The target is acylphosphatase, from Euteleostomi.

Target sequence: MLPKHYRSQRVCRSVCERVAACQAFRSTMSSEDLMSVDYEVYGRVQGVFFRKYTQAEGKRLGLVGWVQNTDAGTVQGQLQGPSSKVKEMQEWLQSTGSPQSKIMKAEFKNEKKIQSLDHSTFKIVRP

Starting minibinder sequence: VDFDEVAKKAIEYLKKRGIYAYMEYDFDKGYGFHVYLEFKKIDEEEFVRIYRRLKRLAKRLRGYAYRRFNRFLNAIEDAFEDYEEEYQ

Predicted starting complex, target first:
Amino acid sequence: MLPKHYRSQRVCRSVCERVAACQAFRSTMSSEDLMSVDYEVYGRVQGVFFRKYTQAEGKRLGLVGWVQNTDAGTVQGQLQGPSSKVKEMQEWLQSTGSPQSKIMKAEFKNEKKIQSLDHSTFKIVRP
Amino acid sequence: VDFDEVAKKAIEYLKKRGIYAYMEYDFDKGYGFHVYLEFKKIDEEEFVRIYRRLKRLAKRLRGYAYRRFNRFLNAIEDAFEDYEEEYQ
């Protein structure tokens, strides 16, 4: 019995991430400015799980934001968090990426200091 | 070479690999792509090889047709990621 009207599936998200991660992270980063930056990454960055690895690395660094594939073949999104961690993520987007990716360049825009985070997690945005 | 010809070849290639895809018109949302995986486990390295083959099929597409095909490719990648999460 096969579904005929299959669409992009909803993914079941974990419920327990908010409490422990937020408390632990807050205790270690109290003195840094929060930064926001928009990015776009060019190269072999679609079809190589770039979004999956970007989300994982952003979460590992305690960052929030989002990541999305574009129709033009690039990957774009937003990063927010402590200044030092945003810089680490920018370097990762410029030089590392996912294992199968080949990054040509990463562009950054709207770099600014913020007073509070606009996102609660780091998510993959799909149309 | 046009989008419909490339899409047909891509769907035929994917079928040989156990990946089923089709296009359907949705009056509220326009043309959409429906992609699902059945009967075959595909790891990340194999998927990347499949994706690269599909990109080669589309190398002569330009402009809007190329952007439409990238939407199709994105739908395939999304379906594969959803499939992996269900089998975690």
């Amino acid at each position: 019995m096969l579904p005929k009207h299959y669409r992009s599936q909803r993914v079941c998200r974990s419920v327990c991430e908010r409490v422990a991660a937020c408390q632990a992270f807050r205790s270690t980063m109290s003195s840094e400015d929060l930064m926001s930056v928009d990015y776009e990454v060019y190269g072999r960055v679609q079809g190589v799980f770039f979004r999956k690895y970007t989300q994982a690395e952003g979460k590992r660094l305690g960052l929030v934001g989002w990541v999305q594939n574009t129709d033009a073949g690039t990957v774009q999104g937003q990063l927010q968090g402590p200044s030092s961690k945003v810089k680490e993520m920018q370097e990762w987007l410029q030089s590392t990426g996912s294992p199968q990716s080949k990054i040509m360049k990463a562009e950054f825009k709207n770099e600014k200091k913020i007073q509070s985070l606009d996102h609660s997690t780091f998510k993959i945005v799909r149309p | 070479v046009d989008f419909d010809e490339v899409a047909k070849k891509a769907i035929e290639y994917l079928k040989k690999r156990g990946i089923y895809a089709y296009m359907e018109y949705d009056f509220d949302k326009g043309y959409g792509f429906h992609v699902y995986l059945e009967f075959k486990k595909i790891d990340e390295e194999e998927f990347v090889r499949i994706y690269r083959r599909l990109k080669r099929l589309a190398k002569r597409l330009r402009g809007y047709a190329y952007r439409r095909f990238n939407r199709f490719l994105n739908a395939i990648e999304d379906a594969f990621e959803d499939y992996e999460e269900e089998y975690q």

All structures and binding changes described here are predictions from a computational model, not measurements.

Does mutating the binder's Glu77 to Leu and Asp82 to Phe help or hurt?

Result: It hurts predicted binding badly compared with the reference, the best design so far, which for now is the starting sequence. Both residues sit on helix 3. Glu77 hydrogen-bonds to the target's Asn69 and to the backbone of Gly47 and Phe49, and forms a salt bridge with Arg51. Asp82 pairs with the target's Arg126. Hydrophobic side chains cannot make these bonds, and the model finds no reliable placement for the mutant. The two mutations' effects cannot be separated here.

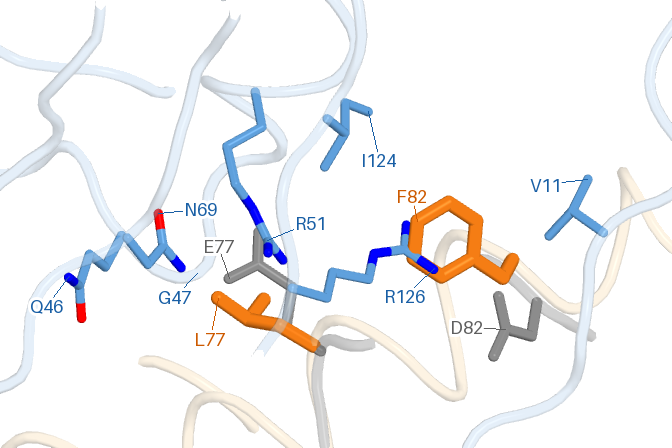
Glu77 to Leu and Asp82 to Phe, overlaid on the reference complex near the target's Gly47, Arg51, Asn69 and Arg126, with old side chains gray, new ones orange and target residues blue. Each close-up shows one of several predicted models, with close polar atoms joined by dashes; some don't hold up in repeat predictions, and the text doesn't count them.

Should the binder mutation Glu38 to Ile be avoided?

Result: Not necessarily; it is predicted to be neutral. Position 38, on strand 2, makes no lasting contact with the target as either residue. The binder shifts, but there is no interface bond for the mutation to break. The reference stays.

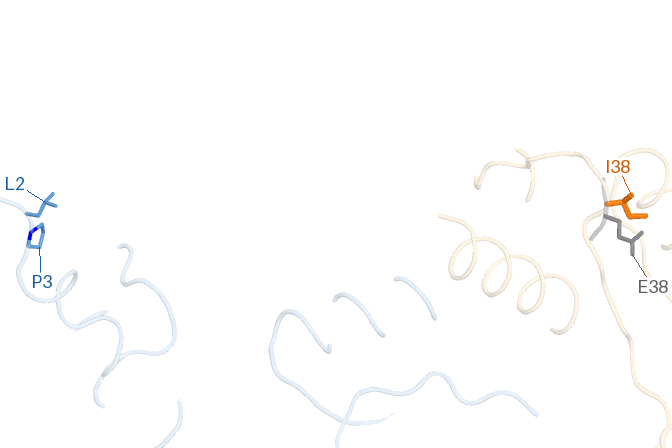
Glu38 to Ile, with the target's Leu2 and Pro3.

Could changing the binder's Glu44 to Arg weaken the interaction with the target?

Result: Unlikely; the model expects it to strengthen binding greatly, and this mutant becomes the reference. On helix 2, Glu44 lies against the target's Phe49, forms a salt bridge with Lys52 and hydrogen-bonds to Tyr53. Arg keeps only the Phe49 contact, while the binder shifts and its Asn70 comes to rest against the target's Asp71. The new seating may matter, but these contacts do not explain so large a gain.

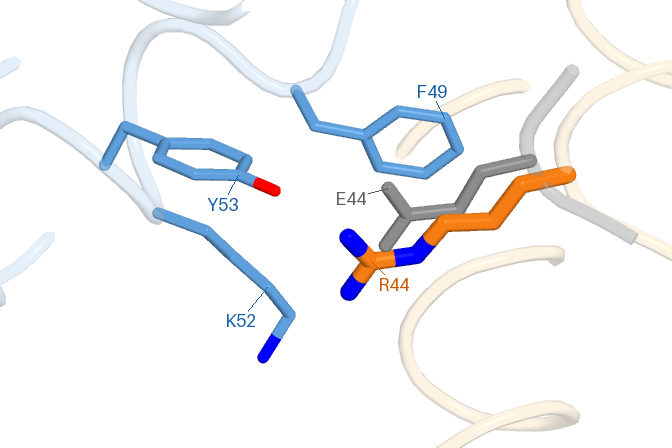
Glu44 to Arg, with the target's Phe49, Lys52 and Tyr53.

Up, down, or flat: binding after the binder's Glu38 goes to Lys and Glu77 to Met?

Result: Sharply down in the prediction, with no dependable bound arrangement, so both mutations are dropped. In the current reference, Glu38 only grazes the target's Tyr6, whereas Glu77 bonds to Arg51, Asn69 and the Gly47 backbone. Met has the length to reach this site but lacks a carboxylate. That makes position 77 the likelier cause, though Lys38 is not tested alone.

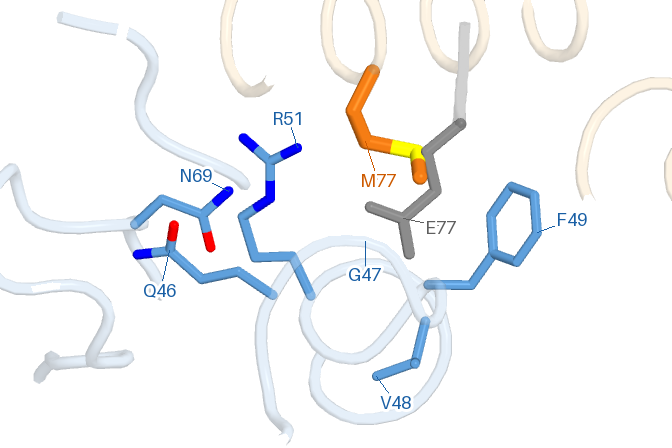
Glu77 to Met, with the target's Gly47, Phe49, Arg51 and Asn69.

Does the binder mutation His34 to Tyr help or hurt?

Result: Neither, by prediction, and the reference is kept. This strand 2 residue touches the target's Tyr6 in the starting design, but it has no stable contact in the current reference, and Tyr adds none. The binder shifts, bringing its Arg44 near the target's like-charged Lys52 at no evident net cost.

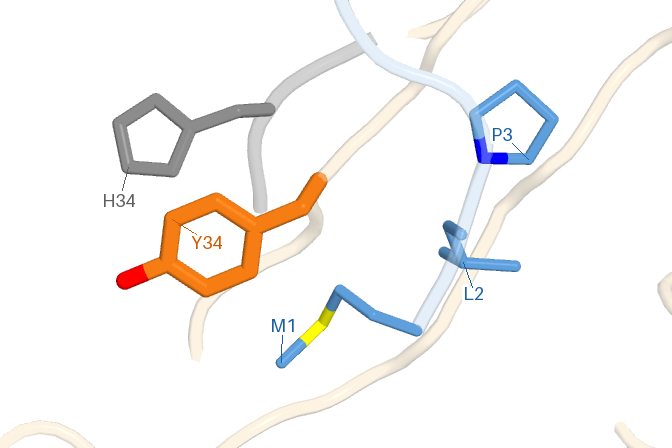
His34 to Tyr, with the target's Met1, Leu2 and Pro3.

Should changing the binder's Glu81 to Arg be avoided?

Result: Yes, predicted binding drops steeply, and the model can no longer place the binder with confidence. From helix 3, Glu81 rests against the target's Phe49 and Lys52 and forms salt bridges with both Arg51 and Arg126. An Arg here would put positive charge among three basic side chains, probably turning attraction into repulsion. The same substitution that suits position 44 is rejected at 81.

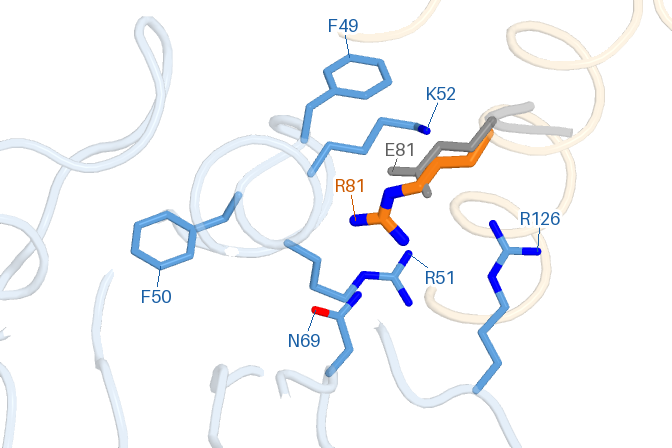
Glu81 to Arg, overlaid on the reference complex, with the target's Phe49, Arg51, Lys52 and Arg126.

Could mutating the binder's Glu77 to Lys weaken the interaction?

Result: Yes, it likely weakens it severely, and no credible complex emerges. This mutant isolates position 77. Glu accepts hydrogen bonds from the target's Gly47 backbone and Asn69, and balances the charge of Arg51. Lys is a positively charged donor, so it presumably mismatches all three partners. Glu77 stays.

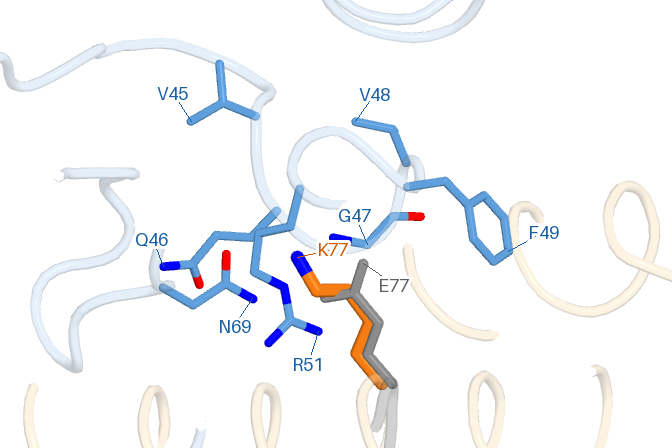
Glu77 to Lys, overlaid on the reference complex, with the target's Gly47, Arg51 and Asn69.

Is binding up, down, or flat after the binder's Asp82 becomes Gly?

Result: Flat, according to the model, so the reference stands. Gly gives up the salt bridge to the target's Arg126, and the binder shifts. That bridge appears dispensable, perhaps because the binder's Asp78 and Glu81 also pair with Arg126 in the reference. In hindsight, this points to Leu77 as the main problem in the first mutant, although Phe82 could carry its own cost.

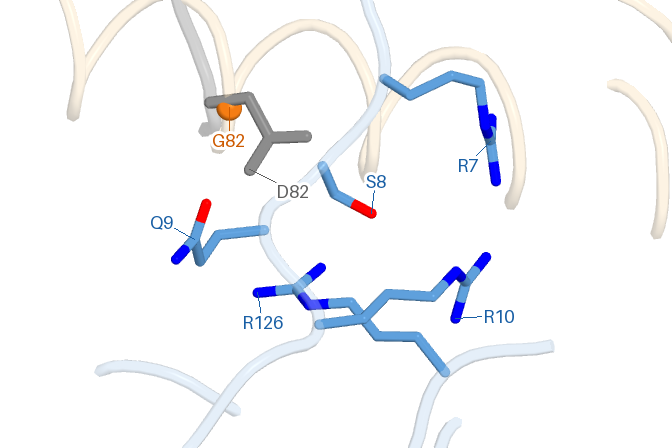
Asp82 to Gly, with the target's Arg7, Arg10 and Arg126.

Does mutating the binder's Ala75 to Ser help or hurt?

Result: Neither; computed binding stays about level, and Ala is retained. Position 75 is on helix 3, like the acidic residues above, but makes no persistent contact with the target. The binder moves, yet the added hydroxyl finds no steady partner across the interface.

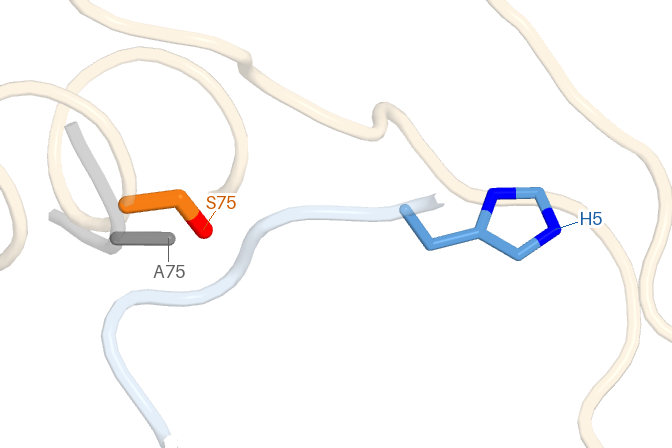
Ala75 to Ser, with the target's His5.

Should the pair of binder mutations Val35 to Met and Arg71 to Leu be avoided?

Result: Yes, predicted binding falls heavily, leaving no trustworthy docking arrangement. Val35, on strand 2, only brushes the target's Lys4 and His5. Arg71, on helix 3, forms a salt bridge with the target's Asp71, which Leu cannot do. Losing that bridge is a plausible cause, but the larger Met could also disturb the binder's own packing. Neither mutation is kept.

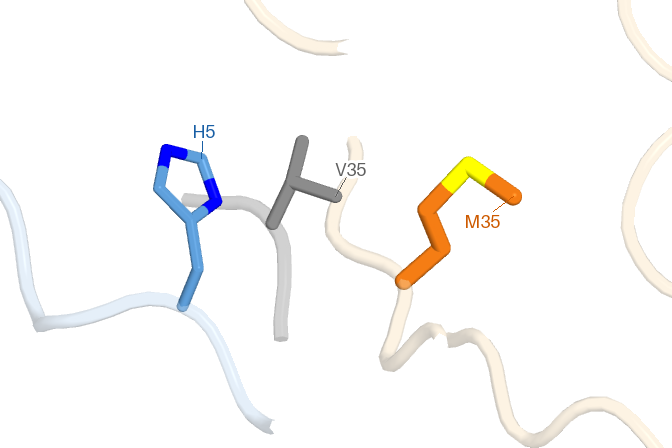
Val35 to Met, overlaid on the reference complex, with the target's His5.

Could changing the binder's Val48 to Ala and Glu77 to Gln weaken the interaction?

Result: Yes, the model expects much weaker binding, and the reference is unchanged. Val48, on helix 2, sits against the target's Gln100, while the smaller Ala only skims Gln100 and Gly47. Gln77 still touches the target's Gly47, but loses the hydrogen bonds to its backbone and to Asn69, along with the Arg51 salt bridge. The binder also shifts. Both mutations remove contacts, so either may contribute.

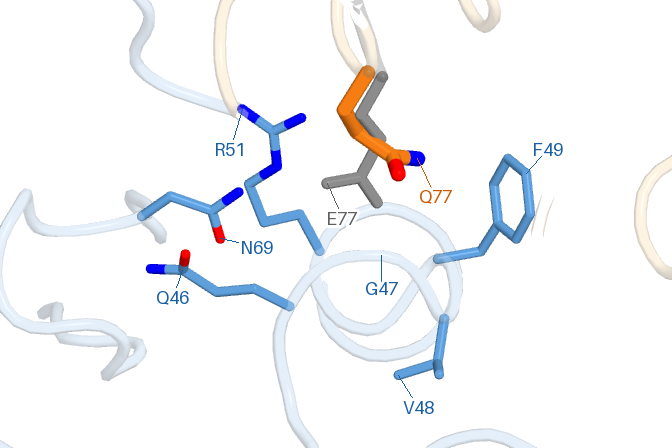
Glu77 to Gln, with the target's Gly47, Phe49, Arg51 and Asn69.

Up, down, or flat: binding after the binder's Tyr66 goes to Leu and Phe80 to Tyr?

Result: Up in the prediction, and the double mutant becomes the reference. Both positions are on helix 3. Tyr66 makes marginal contact with the target's Asp71 and Ala72, which Leu gives up. Tyr80 lies against the target's Phe49 as Phe does, preserving the aromatic pairing. The binder shifts, but no new bond accounts for the gain, and neither mutation can be credited alone.

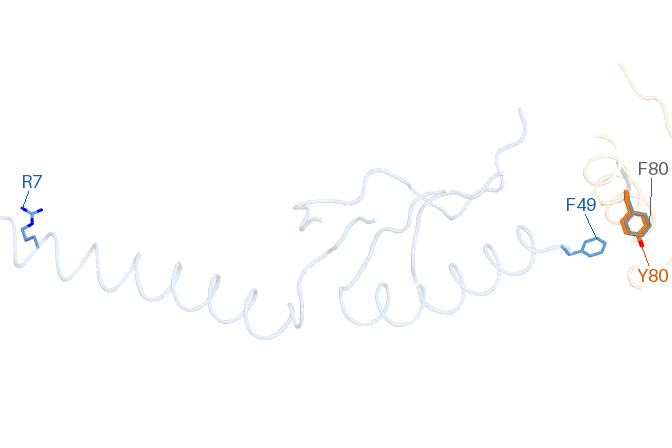
Phe80 to Tyr, with the target's Arg7 and Phe49.

Does mutating the binder's Tyr51 to Met and Lys55 to Arg help or hurt?

Result: Neither; predicted binding is about the same, and the pair is not adopted. On helix 2, Tyr51 covers the target's Gln46 and Gly47, whereas Met keeps only Gly47. Lys55 has no steady contact, but Arg reaches the target's Gln46 backbone with a hydrogen bond. The loss and gain may cancel, or both may simply be minor.

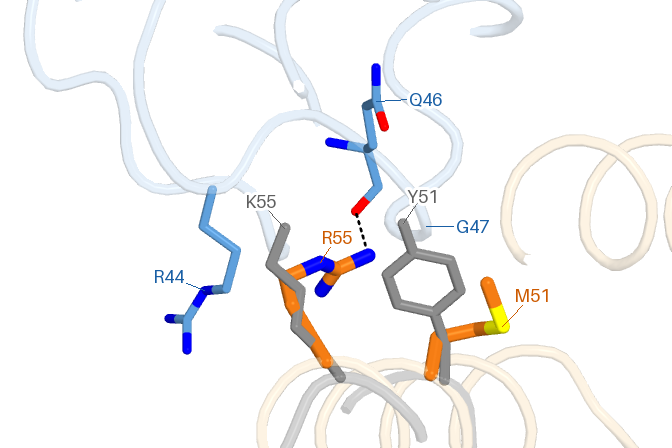
Tyr51 to Met and Lys55 to Arg, with the target's Arg44, Gln46 and Gly47.

Should the binder mutation Lys29 to Ser be avoided?

Result: No, it boosts predicted binding, and this mutant becomes the reference. Position 29 is in a loop and has no lasting target contact before or after, so the interface offers no explanation. Ser might suit the loop better, or removing a positive charge might help against a largely basic site, but both ideas are conjecture.

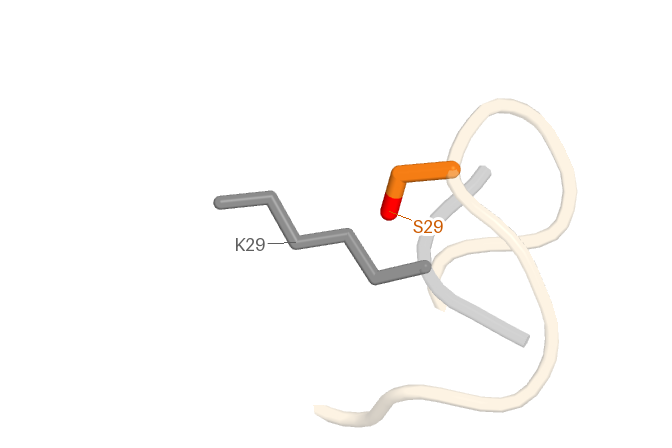
Lys29 to Ser, with no target residue close enough to be drawn.

Could changing the binder's Glu77 to Arg and Tyr80 to Ile weaken the interaction?

Result: Yes, it likely weakens it drastically, and the model settles on no reliable complex. Arg77 would face the target's Arg51 with like charge and could not accept the hydrogen bonds that Glu does. Ile80 also removes the ring that lies against the target's Phe49. The earlier Lys77 mutant suggests that charge reversal is enough to explain this, leaving the effect of Ile80 unknown. The reference stays.

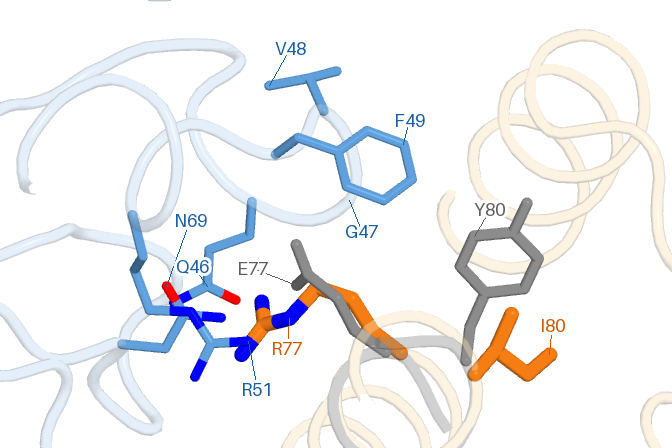
Glu77 to Arg and Tyr80 to Ile, overlaid on the reference complex, with the target's Gly47, Phe49, Arg51 and Asn69.

Is binding up, down, or flat after the binder's Arg67 and Glu77 both become Tyr?

Result: Far down, by prediction, with no convincing placement, so both are discarded. In this reference, Arg67 on helix 3 touches the target's Asp71 and forms a salt bridge with it. Neutral Tyr can replace neither that bridge nor the one from Glu77 to the target's Arg51, and its ring may crowd the site around Gly47. The importance of Arg67 alone remains open.

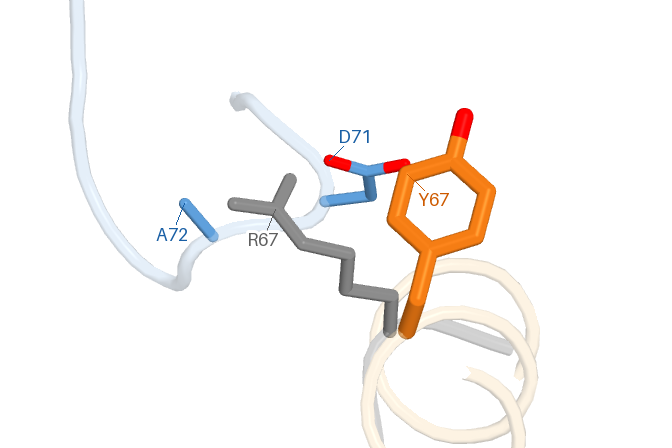
Arg67 to Tyr, overlaid on the reference complex, with the target's Asp71 and Ala72.

Does mutating the binder's Arg44 to Ile and Arg71 to Lys help or hurt?

Result: It hurts considerably in the model, and both arginines stay. Ile44 leaves the target's Phe49 to lie against Lys52 and Tyr53. Lys71 keeps the positive charge yet loses the contact and salt bridge with the target's Asp71, perhaps for want of Arg's reach and broad bonding group.

As the binder shifts, its Val48 loses the target's Gln100 and its Tyr51 loses Gln46. There are gains too: the binder's Tyr51 and Glu77 now touch Phe49, its Asp78 makes a backbone hydrogen bond with Arg126, and its Arg52 moves away from the target's like-charged Arg44. These evidently do not compensate, and the blame cannot be assigned to one mutation.

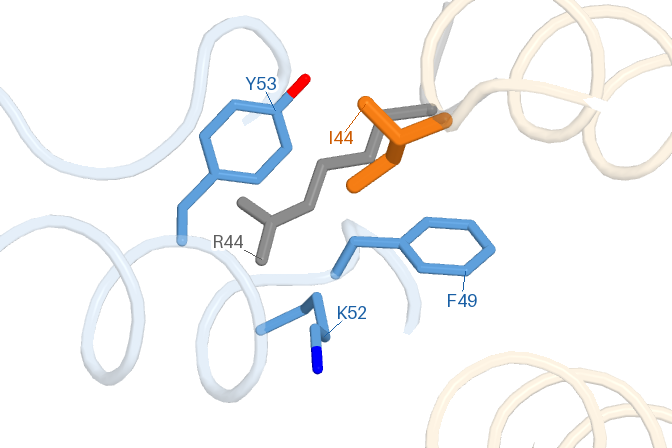
Arg44 to Ile, with the reference binder overlaid on the mutant complex, beside the target's Phe49, Lys52 and Tyr53.

Should the single binder mutation Glu77 to Gln be avoided?

Result: Yes, predicted binding drops, though less than with the other mutants at this position. Gln has nearly the shape of Glu and still rests against the target's Gly47, but the Arg51 salt bridge and both hydrogen bonds disappear. Shape alone seems insufficient without the carboxylate, so Glu77 is retained. The larger drop in the earlier double mutant hints that Ala48 adds a cost, although the reference differs between the two.

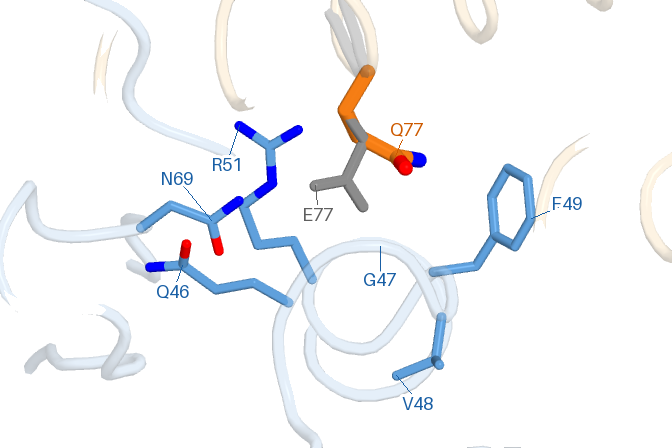
Glu77 to Gln, with the target's Gln46, Gly47, Arg51 and Asn69.

Could changing the binder's Asp82 to Glu weaken the interaction?

Result: Unlikely; predicted binding stays similar, and the reference is kept. The longer Glu preserves the charge but does not hold the salt bridge with the target's Arg126. As with Gly82, losing it makes little difference, suggesting that this bond is peripheral.

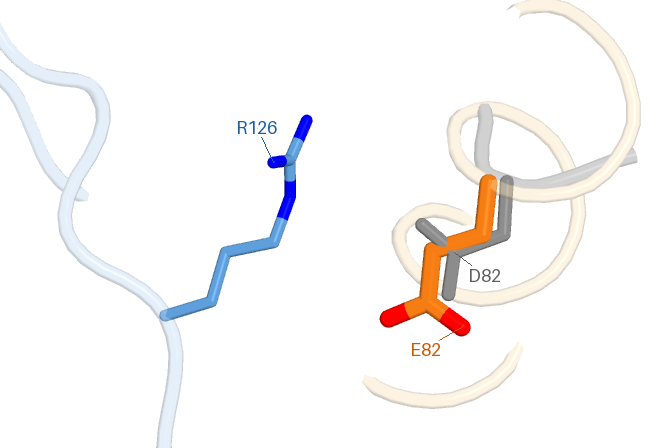
Asp82 to Glu, with the target's Arg126.

The best design overall carries Lys29 to Ser, Glu44 to Arg, Tyr66 to Leu and Phe80 to Tyr. Its predicted binding is far better than that of the starting design, and its interface is modelled with confidence.

Final sequence: VDFDEVAKKAIEYLKKRGIYAYMEYDFDSGYGFHVYLEFKKIDREEFVRIYRRLKRLAKRLRGYALRRFNRFLNAIEDAYEDYEEEYQ

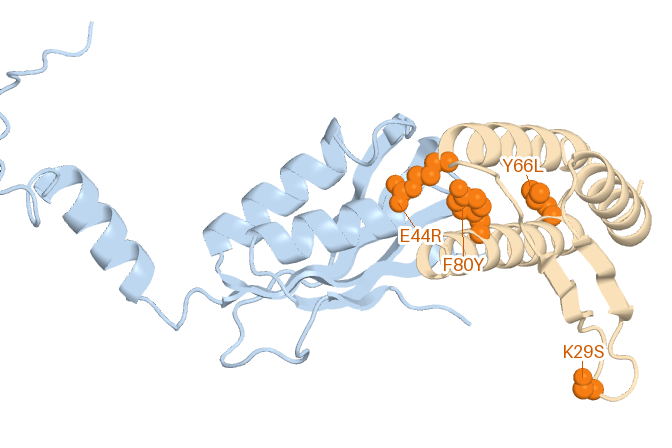
The whole final complex, with the target pale blue, the binder pale orange and the side chains that differ from the start shown as orange spheres.

Against this target, the predictions favor a binder that presents acidic side chains from helix 3 to the basic patch of Arg51, Lys52 and Arg126. The best-supported positions are the binder's Glu77, which bonds to the target's Arg51, Asn69 and Gly47 backbone, and Glu81, which bridges Arg51 and Arg126. The binder's Asp78 and Glu85 also meet this patch but are untested, while position 82 tolerates Gly or Glu.

Earlier on the same helix, the favored charge reverses. The binder's Arg67 and Arg71 pair with the target's Asp71, though they are only mutated alongside other residues. Nearby, the binder's Asn70 and Asn74 hydrogen-bond to the stretch from the target's Asn69 to Asp71.

The target's Phe49 provides the main nonpolar contact, met by the binder's Arg44, Phe47, Val48 and Tyr80, while Tyr51 covers the target's Gln46 and Gly47. The model strongly prefers Arg to Glu at binder position 44, and it favors Ser29 and the Leu66 and Tyr80 pair, for reasons the contacts leave unclear.

The predictions argue most firmly against replacing Glu77, even with Gln, and against positive charge at 77 or 81. They also suggest caution about shrinking Val48 or replacing the arginines that face the target's Asp71.